# Editing a minibinder against a bacterial peptidase M4 C-terminal domain-containing protein

Target sequence: MNRGALKGPFFYGRRKPLPRNGGVHTNSGIVNKAAYLLSQGGTHYGVSVTGIGRDKMGNIFYRALAYYLTPTANFSQLRAACVQAAADLYGSTSQEVNAVKQAFNAVGVY

Starting binder: MSLKDIAILMVALTMAGKDELAEKFDKYAAGELSDEEAEEFKEQFRAVVERTGNPAVQEAFDRLVNQ

The predicted pose of the binder on its target:
């Protein structure tokens, strides 16, 4: 884990206490990585995600945003909404539902 | 800016295949772009928003650039 002089978010159990100006852990960055991994696949922090393509990623997110997400939602609620949207579209046991869970796991959202 | 708005916009960029612009969105939101870079980012993003024709995307974009 500690390969070289890495710091910050790589410490287990650590909240992200870094100053807002010095942090790269913005809400947009978390969403970007989750959407990218879901669409294109990859491994992030040791978590592998099966990519399902841009169209399915878009279908899942926009269904979640239209039907399940409120303007005050947090990240756990975004994950839950996307899981439900994927289940609606592709089935509760589908590869797509599993890929959504993997993508959010990879960005630390449970 | 709400998490919902961030997601609406990021998904629009990712669906359009604008992965580099999506990464710039992170930097824009973090205040890490120069003034010139931020204006270029907004122009490129506006073009994506206009091509989508989606009012929800347009409204989220307007909130982003008017912060």
């Amino acid at each position: 884990m500690n390969r070289g002089a890495l710091k910050g978010p790589f410490f287990y159990g650590r909240r992200k206490p870094l100053p807002r100006n010095g942090g790269v852990h913005t809400n947009s960055g978390i969403v970007n990585k989750a959407a990218y991994l879901l669409s294109q696949g990859g491994t992030h922090y040791g978590v592998s995600v099966t990519g399902i393509g841009r169209d399915k990623m878009g279908n899942i997110f926009y269904r979640a945003l239209a039907y399940y997400l409120t303007p005050t939602a947090n990240f756990s609620q975004l994950r839950a909404a996307c899981v439900q949207a994927a289940a609606d579209l592709y089935g509760s046991t589908s590869q797509e539902v599993n890929a959504v869970k993997q993508a959010f796991n990879a960005v630390g959202v449970y | 800016m709400s998490l919902k708005d961030i997601a609406i916009l990021m998904v629009a960029l990712t669906m359009a295949g604008k992965d580099e612009l999506a990464e710039k969105f992170d930097k824009y939101a973090a205040g890490e772009l120069s003034d010139e870079e931020a204006e270029e980012f907004k122009e490129q993003f506006r073009a994506v928003v206009e091509r989508t024709g989606n009012p929800a995307v347009q409204e989220a974009f307007d909130r982003l650039v008017n912060q």

All structures here are computed, and each effect comes from comparing predicted interfaces rather than from measurement.

## 1. What do M10->Y and D26->T do to the starting binder?

Prediction: This candidate is a poorer predicted binder, so the starting design remains the reference, the best so far. In helix 1, M10 lies against target S28, V31 and N32, whereas the bulkier tyrosine rests on N32 and A35. In helix 2, D26 hydrogen-bonds to target S28 and the G29 backbone, while threonine bonds to N32 instead. Both edits give up target S28, which may explain the decline.

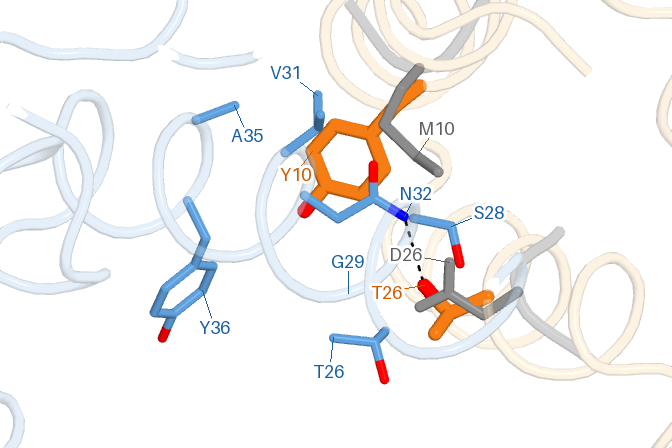
M10->Y and D26->T near target S28, G29, V31, N32 and A35, with old side chains gray, new ones orange and target residues blue. These views use one predicted model apiece and draw its polar contacts as dashes; the text counts only contacts that most of the models share.

## 2. How does the binder fare with A22->G and K27->L?

Prediction: It is predicted to bind better and becomes the reference. Both positions lie in helix 2. Position 22 only grazes target N32 before and after. K27 has no lasting partner, but leucine rests against target R3, and binder F25 gains contact with target S28. The added nonpolar contact may help, although binder L3, T14 and D19 each lose an interaction.

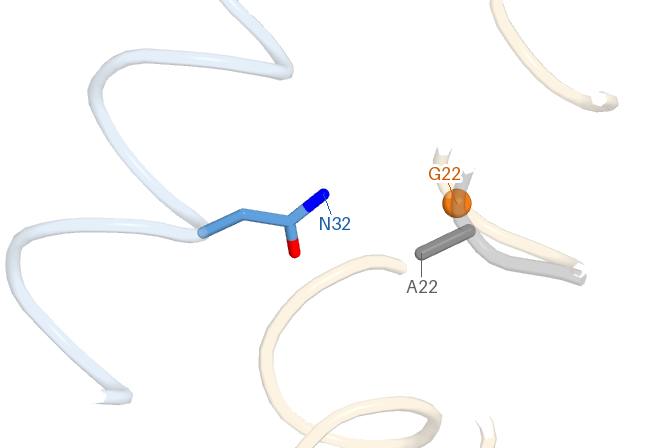
A22->G beside target N32, with the old binder overlaid on the new pose.

## 3. What follows from M15->A, L27->R and A29->Q?

Prediction: The candidate is a much poorer predicted binder. M15, in helix 1, covers target G58 and Y62, which alanine is too short to do. R27 loses the contact with target R3, and Q29 merely brushes target S28. The backbone of binder I8 also loses its hydrogen bond to target Y62. Uncovering that aromatic patch is a plausible cause, though no edit is tested alone.

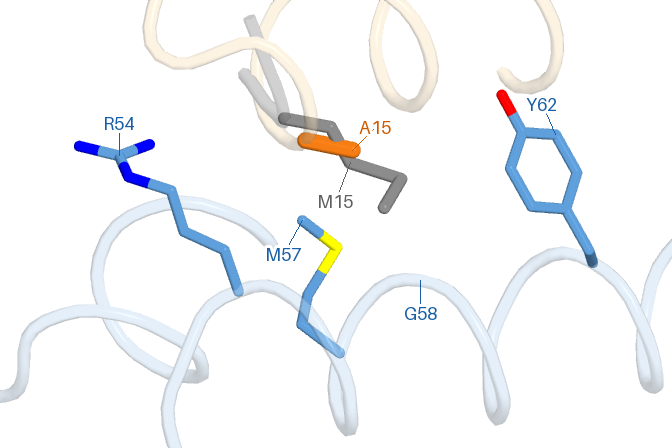
M15->A near target R54, M57, G58 and Y62.

## 4. What happens with G22->Q and L27->I?

Prediction: The pair is predicted to bind far worse. Glutamine, like glycine, hardly reaches target N32, and isoleucine does not keep leucine's contact with target R3. The binder repositions, losing the bond from its I8 backbone to target Y62 and the contact of its T14 with target A35. The edited positions' own contacts explain little of so large a drop.

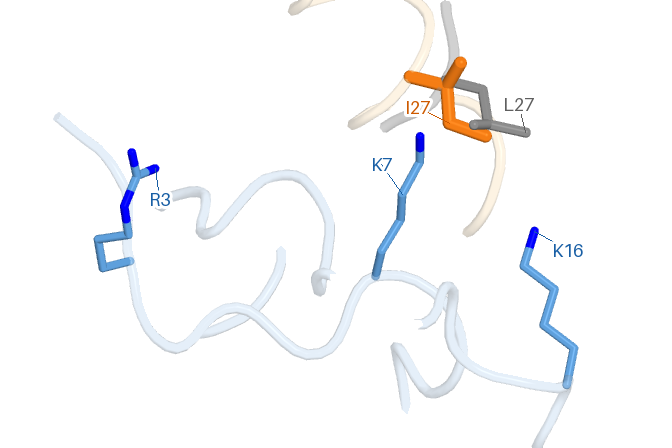
L27->I with target R3, K7 and K16.

## 5. How do A7->L, D26->L and A30->L compare with the reference?

Prediction: Together they make a far poorer predicted binder. L7 in helix 1 trades target V31 for F61, and L30 in helix 2 finds target F11. L26 leans on target N32 and Y36 but cannot make aspartate's hydrogen bond to S28. The binder moves, and its K4 loses the bonds to the backbone of target L65 and L69. The extra hydrophobic contact apparently cannot make up for these changes.

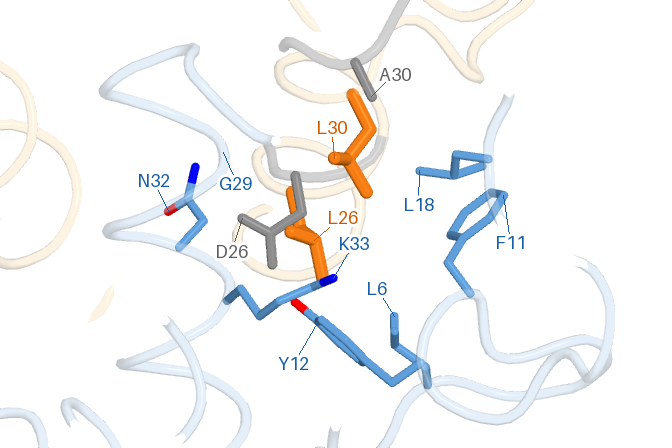
D26->L and A30->L near target F11, G29 and N32, with the old binder overlaid on the new pose.

## 6. What is the effect of I8->L, T14->Y and A30->Y?

Prediction: This candidate is predicted to bind much worse. T14, in helix 1, touches target A35 and M57; tyrosine extends to Y36 and hydrogen-bonds to S39 and Q40. Y30 meets target L18. However, the binder sits differently, position 8 loses its backbone bond to target Y62, and binder M15 leaves that ring. The large tyrosines may gain their outlying contacts at the expense of helix 1's fit.

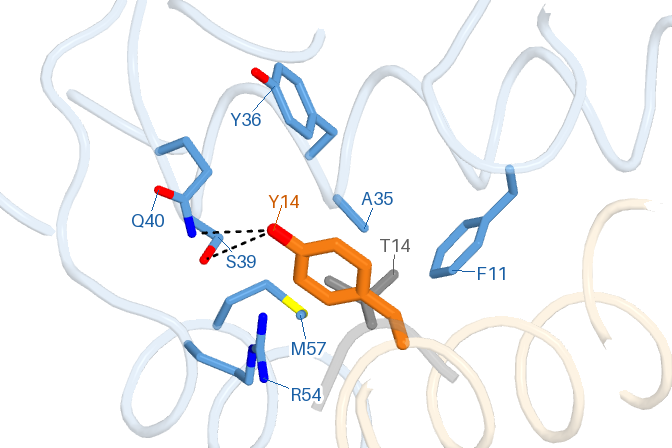
T14->Y among target A35, Y36, S39, Q40 and M57.

## 7. What comes of M10->L, V11->M and D26->A?

Prediction: The result is a much poorer predicted binder, with no reliable placement on the target. In the reference, M10 lies on target S28, V31 and N32, V11 nestles against M57, F61 and Y62, and D26 bonds to S28. Reshaping both hydrophobic side chains while removing the carboxylate may disturb too much at once, but there are no dependable new contacts to confirm this.

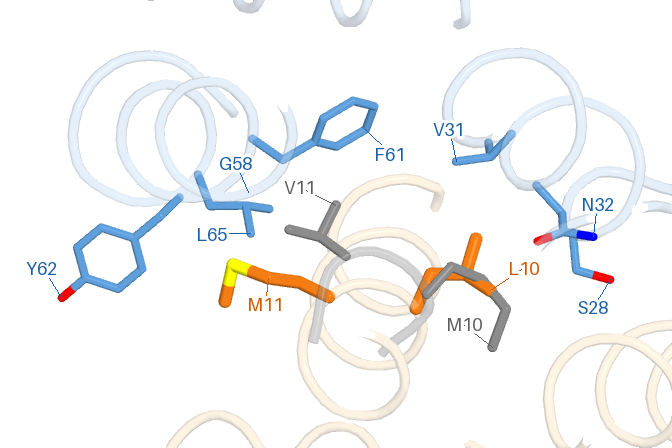
V11->M and M10->L near target S28, V31, N32, F61 and Y62.

## 8. Where do T14->H and A29->Q lead?

Prediction: They give a better predicted binder, which becomes the reference. Threonine rests against target A35 and M57. Histidine lies on A35 and Y36, hydrogen-bonds to the side chain and backbone of N32, and bonds to R54 through its own backbone. As the binder resettles, its D19 regains a salt bridge with target R54. Q29 only skims target S28, so the compact, polar histidine ring is the likelier contributor, though it is not isolated.

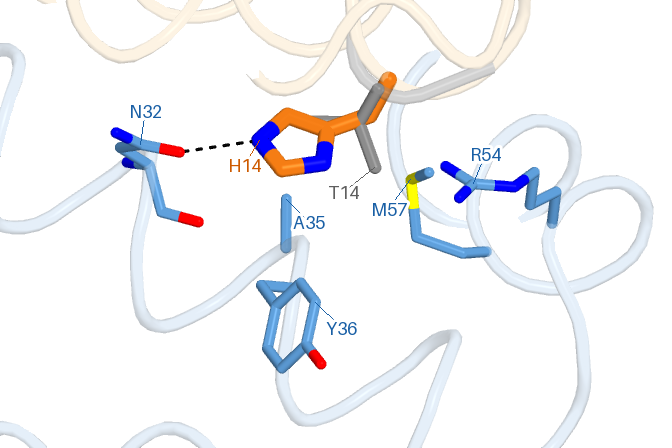
T14->H among target N32, A35, Y36, R54 and M57.

## 9. What do V11->G and D26->S change?

Prediction: The candidate is predicted to bind worse. Without a side chain, position 11 scarcely meets target M57, F61 and Y62. Serine keeps aspartate's hydrogen bonds to target S28 and the G29 backbone but loses N32. The binder also shifts, and its A7 leaves target L65. Emptying the hydrophobic site probably matters, and glycine tends to destabilize helices.

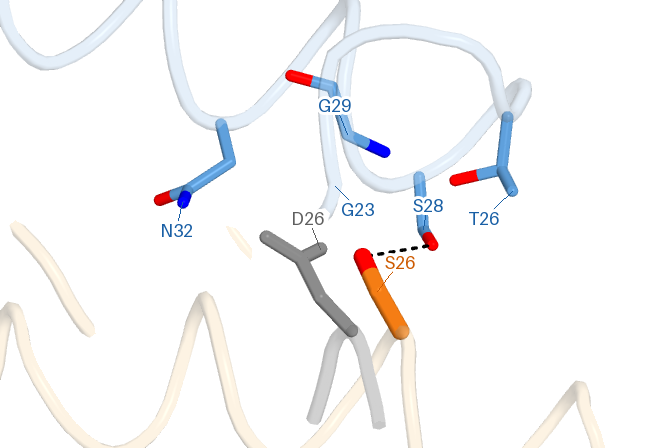
D26->S near target T26, S28, G29 and N32.

## 10. How does V11->G fare alongside T52->I?

Prediction: This pairing is a far poorer predicted binder. Glycine again gives up valine's fit against target M57, F61 and Y62, and binder E23 and D26 lose their bonds to target N32. Position 52, in helix 3, stays clear of the target with either side chain, so the contacts do not explain why this drop is steeper.

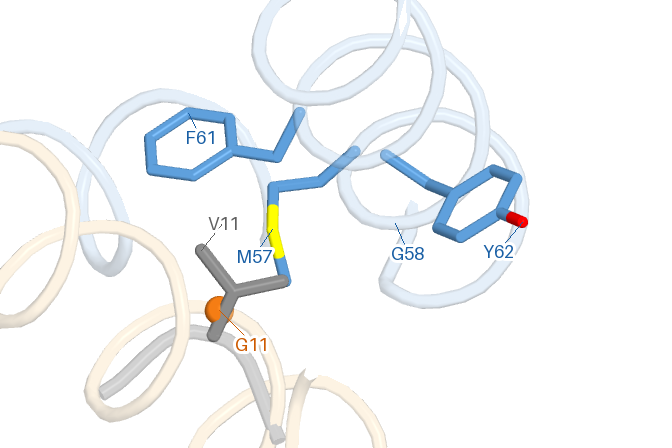
V11->G facing target M57, G58, F61 and Y62.

## 11. And what about V11->G with A16->S?

Prediction: This candidate is predicted to bind worse than the reference. Position 16, in helix 1, has no regular target partner as alanine or serine, while G11 again leaves target M57, F61 and Y62 largely uncovered. The same edit now accompanies a decline with different partners, which suggests that valine's packing matters.

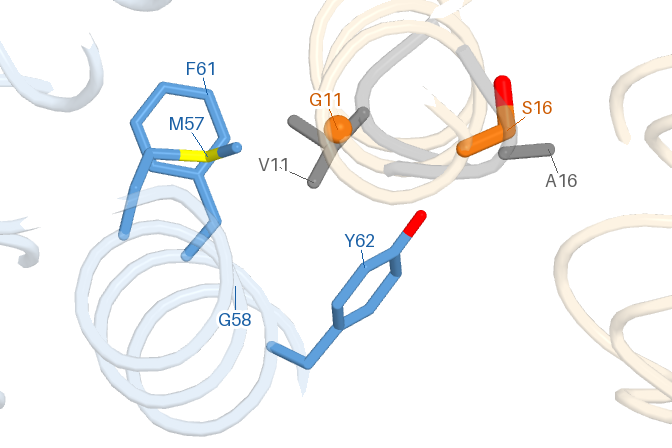
V11->G and A16->S, shown with target M57, G58, F61 and Y62.

## 12. What results from E23->D, L27->R and A30->M?

Prediction: These helix 2 edits make a better predicted binder and are carried forward as the reference. The shorter D23 keeps the hydrogen bond to target N32, and position 27 is off the target before and after. Methionine lies against target T26, which alanine only grazes. Binder D26 lets go of target N32, bonds to T26 and rests on G29. A closer fit around target T26 may account for the gain. R27 also appears in candidate 3, so it is unlikely to explain that loss by itself.

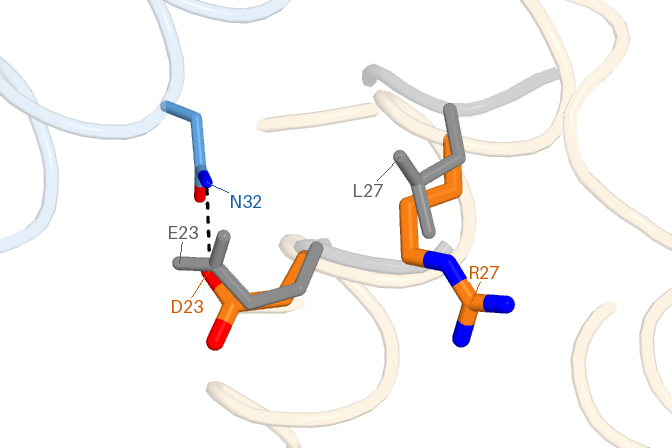
E23->D and L27->R, shown with target N32.

## 13. What difference do A7->I, D19->N and D26->E make?

Prediction: The candidate is predicted to bind about as well as the reference, which stays. Isoleucine extends alanine's contact with target L65 to V31, F61 and L78. Neutral N19 keeps target Y36 but loses the salt bridge with R54, and the longer E26 bonds to target N32 in place of T26, S28 and G29. Binder K4 also loses its bonds to the target backbone. Added packing may offset the polar losses.

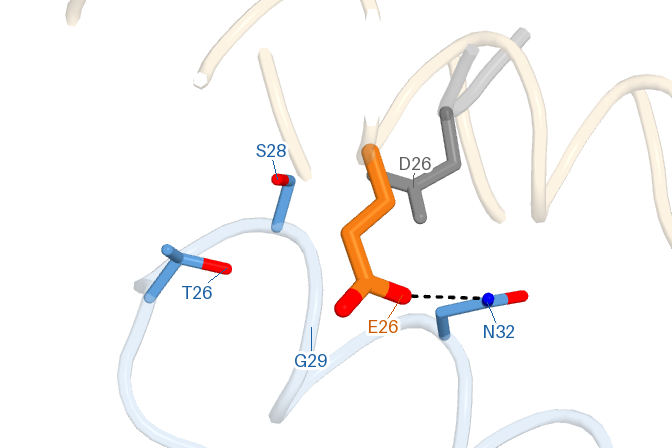
D26->E near target T26, S28, G29 and N32.

## 14. How does the binder respond to I6->D, V11->M and D19->P?

Prediction: It is predicted to bind far worse. I6, in helix 1, covers target N27, S28 and V31, while aspartate keeps only S28. M11 retains valine's partners. Proline loses target Y36 and the R54 salt bridge. The binder changes position, and its H14 keeps only part of its hydrogen bonding. Placing a charge near target V31 and removing one beside R54 could both be costly.

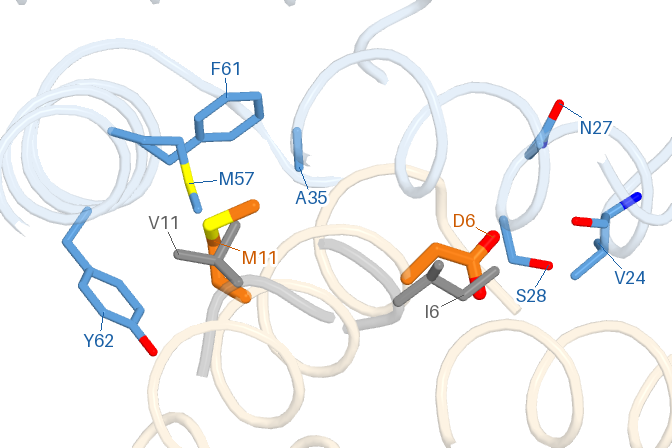
V11->M and I6->D near target N27, S28, M57, F61 and Y62.

## 15. What do K4->L and H14->Q bring?

Prediction: They yield a much poorer predicted binder. K4, early in helix 1, hydrogen-bonds to the backbone of target L65 and L69. Leucine touches L65, T70 and P71, but its side chain cannot donate hydrogen bonds. Glutamine reproduces histidine's contacts, so suspicion falls more on the lost lysine, although neither edit is tried alone.

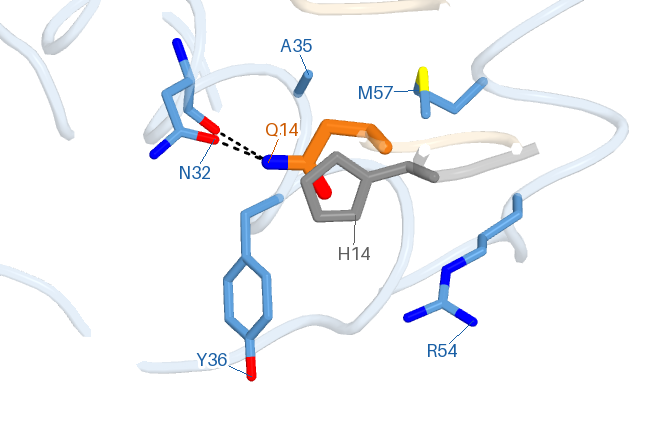
H14->Q among target N32, A35, Y36, R54 and M57.

## 16. What is the outcome of K4->E, A12->K and G17->K?

Prediction: The candidate is predicted to bind much worse, and its position on the target is uncertain. Glutamate cannot replace lysine as a donor to the backbone carbonyls of target L65 and L69. K12 adds bulk where the binder's backbone bonds to target Y62, and K17 puts a positive charge in a loop near target R54. Any of these could be responsible.

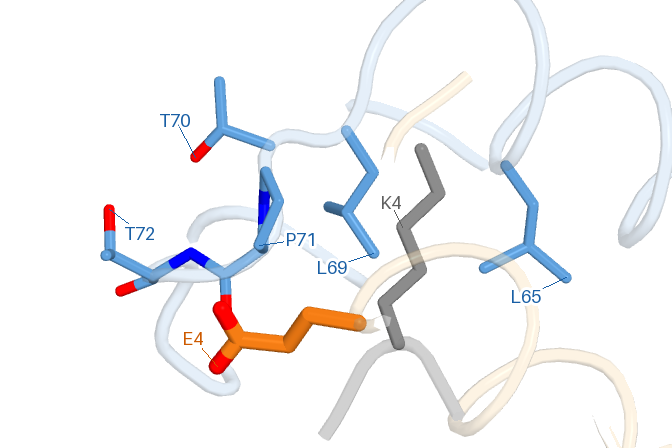
K4->E near target L65, L69 and P71, with the candidate overlaid on the reference pose.

## 17. What happens with I6->V and A7->G?

Prediction: This is a poorer predicted binder. Valine keeps isoleucine's partners, target N27, S28 and V31, but glycine only brushes the target L65 that alanine rests on. Binder K4 also loses target P71 and its bond to the L69 backbone. Smaller side chains and a more flexible helix may loosen this end of the interface.

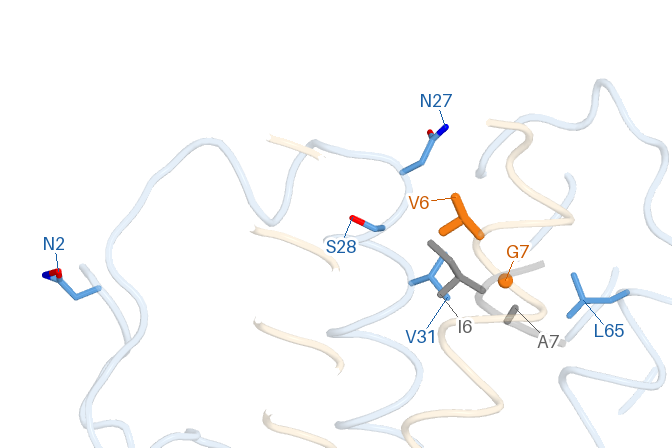
I6->V and A7->G near target N27, S28, V31 and L65.

## 18. How do I8->F and D23->L turn out?

Prediction: The pair is predicted to bind worse. Phenylalanine settles against target Y62 and L65, but the backbone bond from position 8 to Y62 disappears, as does binder M15's contact with that ring. Leucine cannot make aspartate's hydrogen bond to target N32. The new packing seems a poor exchange for these interactions.

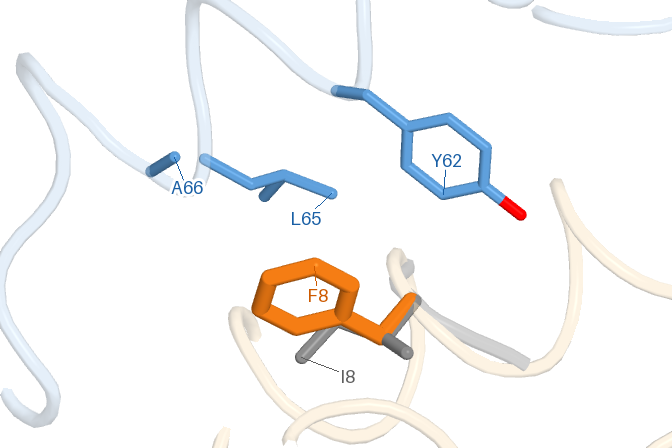
I8->F beside target Y62, L65 and A66.

## 19. What follows from A7->M and M10->L?

Prediction: The candidate is a poorer predicted binder. M7 reaches beyond target L65 to F61 and L78, and L10 keeps methionine's partners, target S28, V31 and N32. Binder K4 loses its bond to the target L65 backbone, and D26 its bond to the G29 backbone. All the larger residues tried at position 7 coincide with lost K4 bonding, hinting that bulk there displaces the lysine.

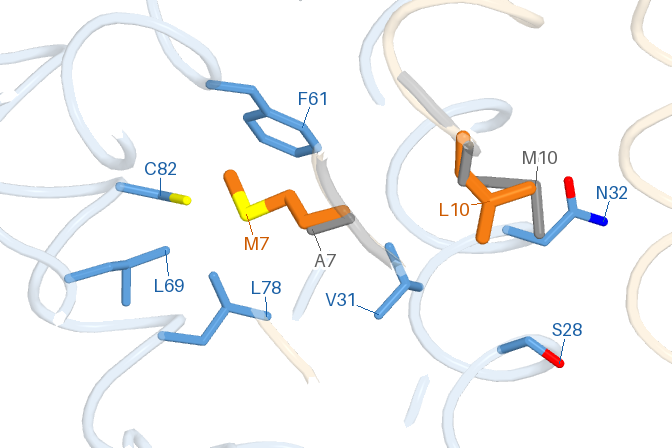
A7->M and M10->L near target S28, V31, N32, F61 and L78, with the old binder overlaid on the new pose.

## Which design comes out best?

Candidate 12 is the best overall and is predicted to bind far better than the starting design. It carries T14->H, A22->G, E23->D, K27->R (by way of leucine), A29->Q and A30->M.

Final binder: MSLKDIAILMVALHMAGKDELGDKFDRYQMGELSDEEAEEFKEQFRAVVERTGNPAVQEAFDRLVNQ

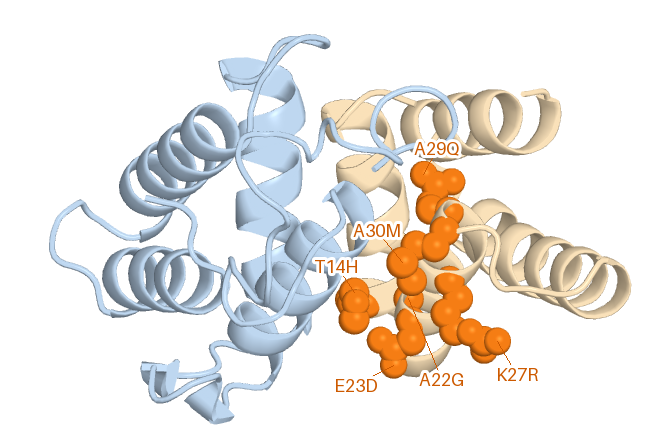
The final complex, with the target pale blue, the binder pale orange and side chains that differ from the start as orange spheres.

## What does this target want from a binder?

The predictions favor a hydrophobic face on helix 1: L3 against target N74, F75 and L78, I6 and M10 over S28 and V31, a small A7 on L65, V11 against M57, F61 and Y62, and M15 over G58 and Y62.

They also favor polar groups around that face. K4 donates hydrogen bonds to the backbone of target L65 and L69, the binder's backbone at positions 8 and 12 bonds to target Y62, and H14 bonds to target N32. In helix 2, D19 pairs with target R54, D23 with N32, and D26 with T26, S28 and G29, while M30 adds packing against target T26.

Because the edits come in groups, individual preferences are inferences. The predictions argue most consistently against glycine at position 11, replacing K4 and removing the acid at position 26. They also caution against shortening M15, putting a charge at position 6, and adding bulky side chains that gain contacts at the cost of existing hydrogen bonds.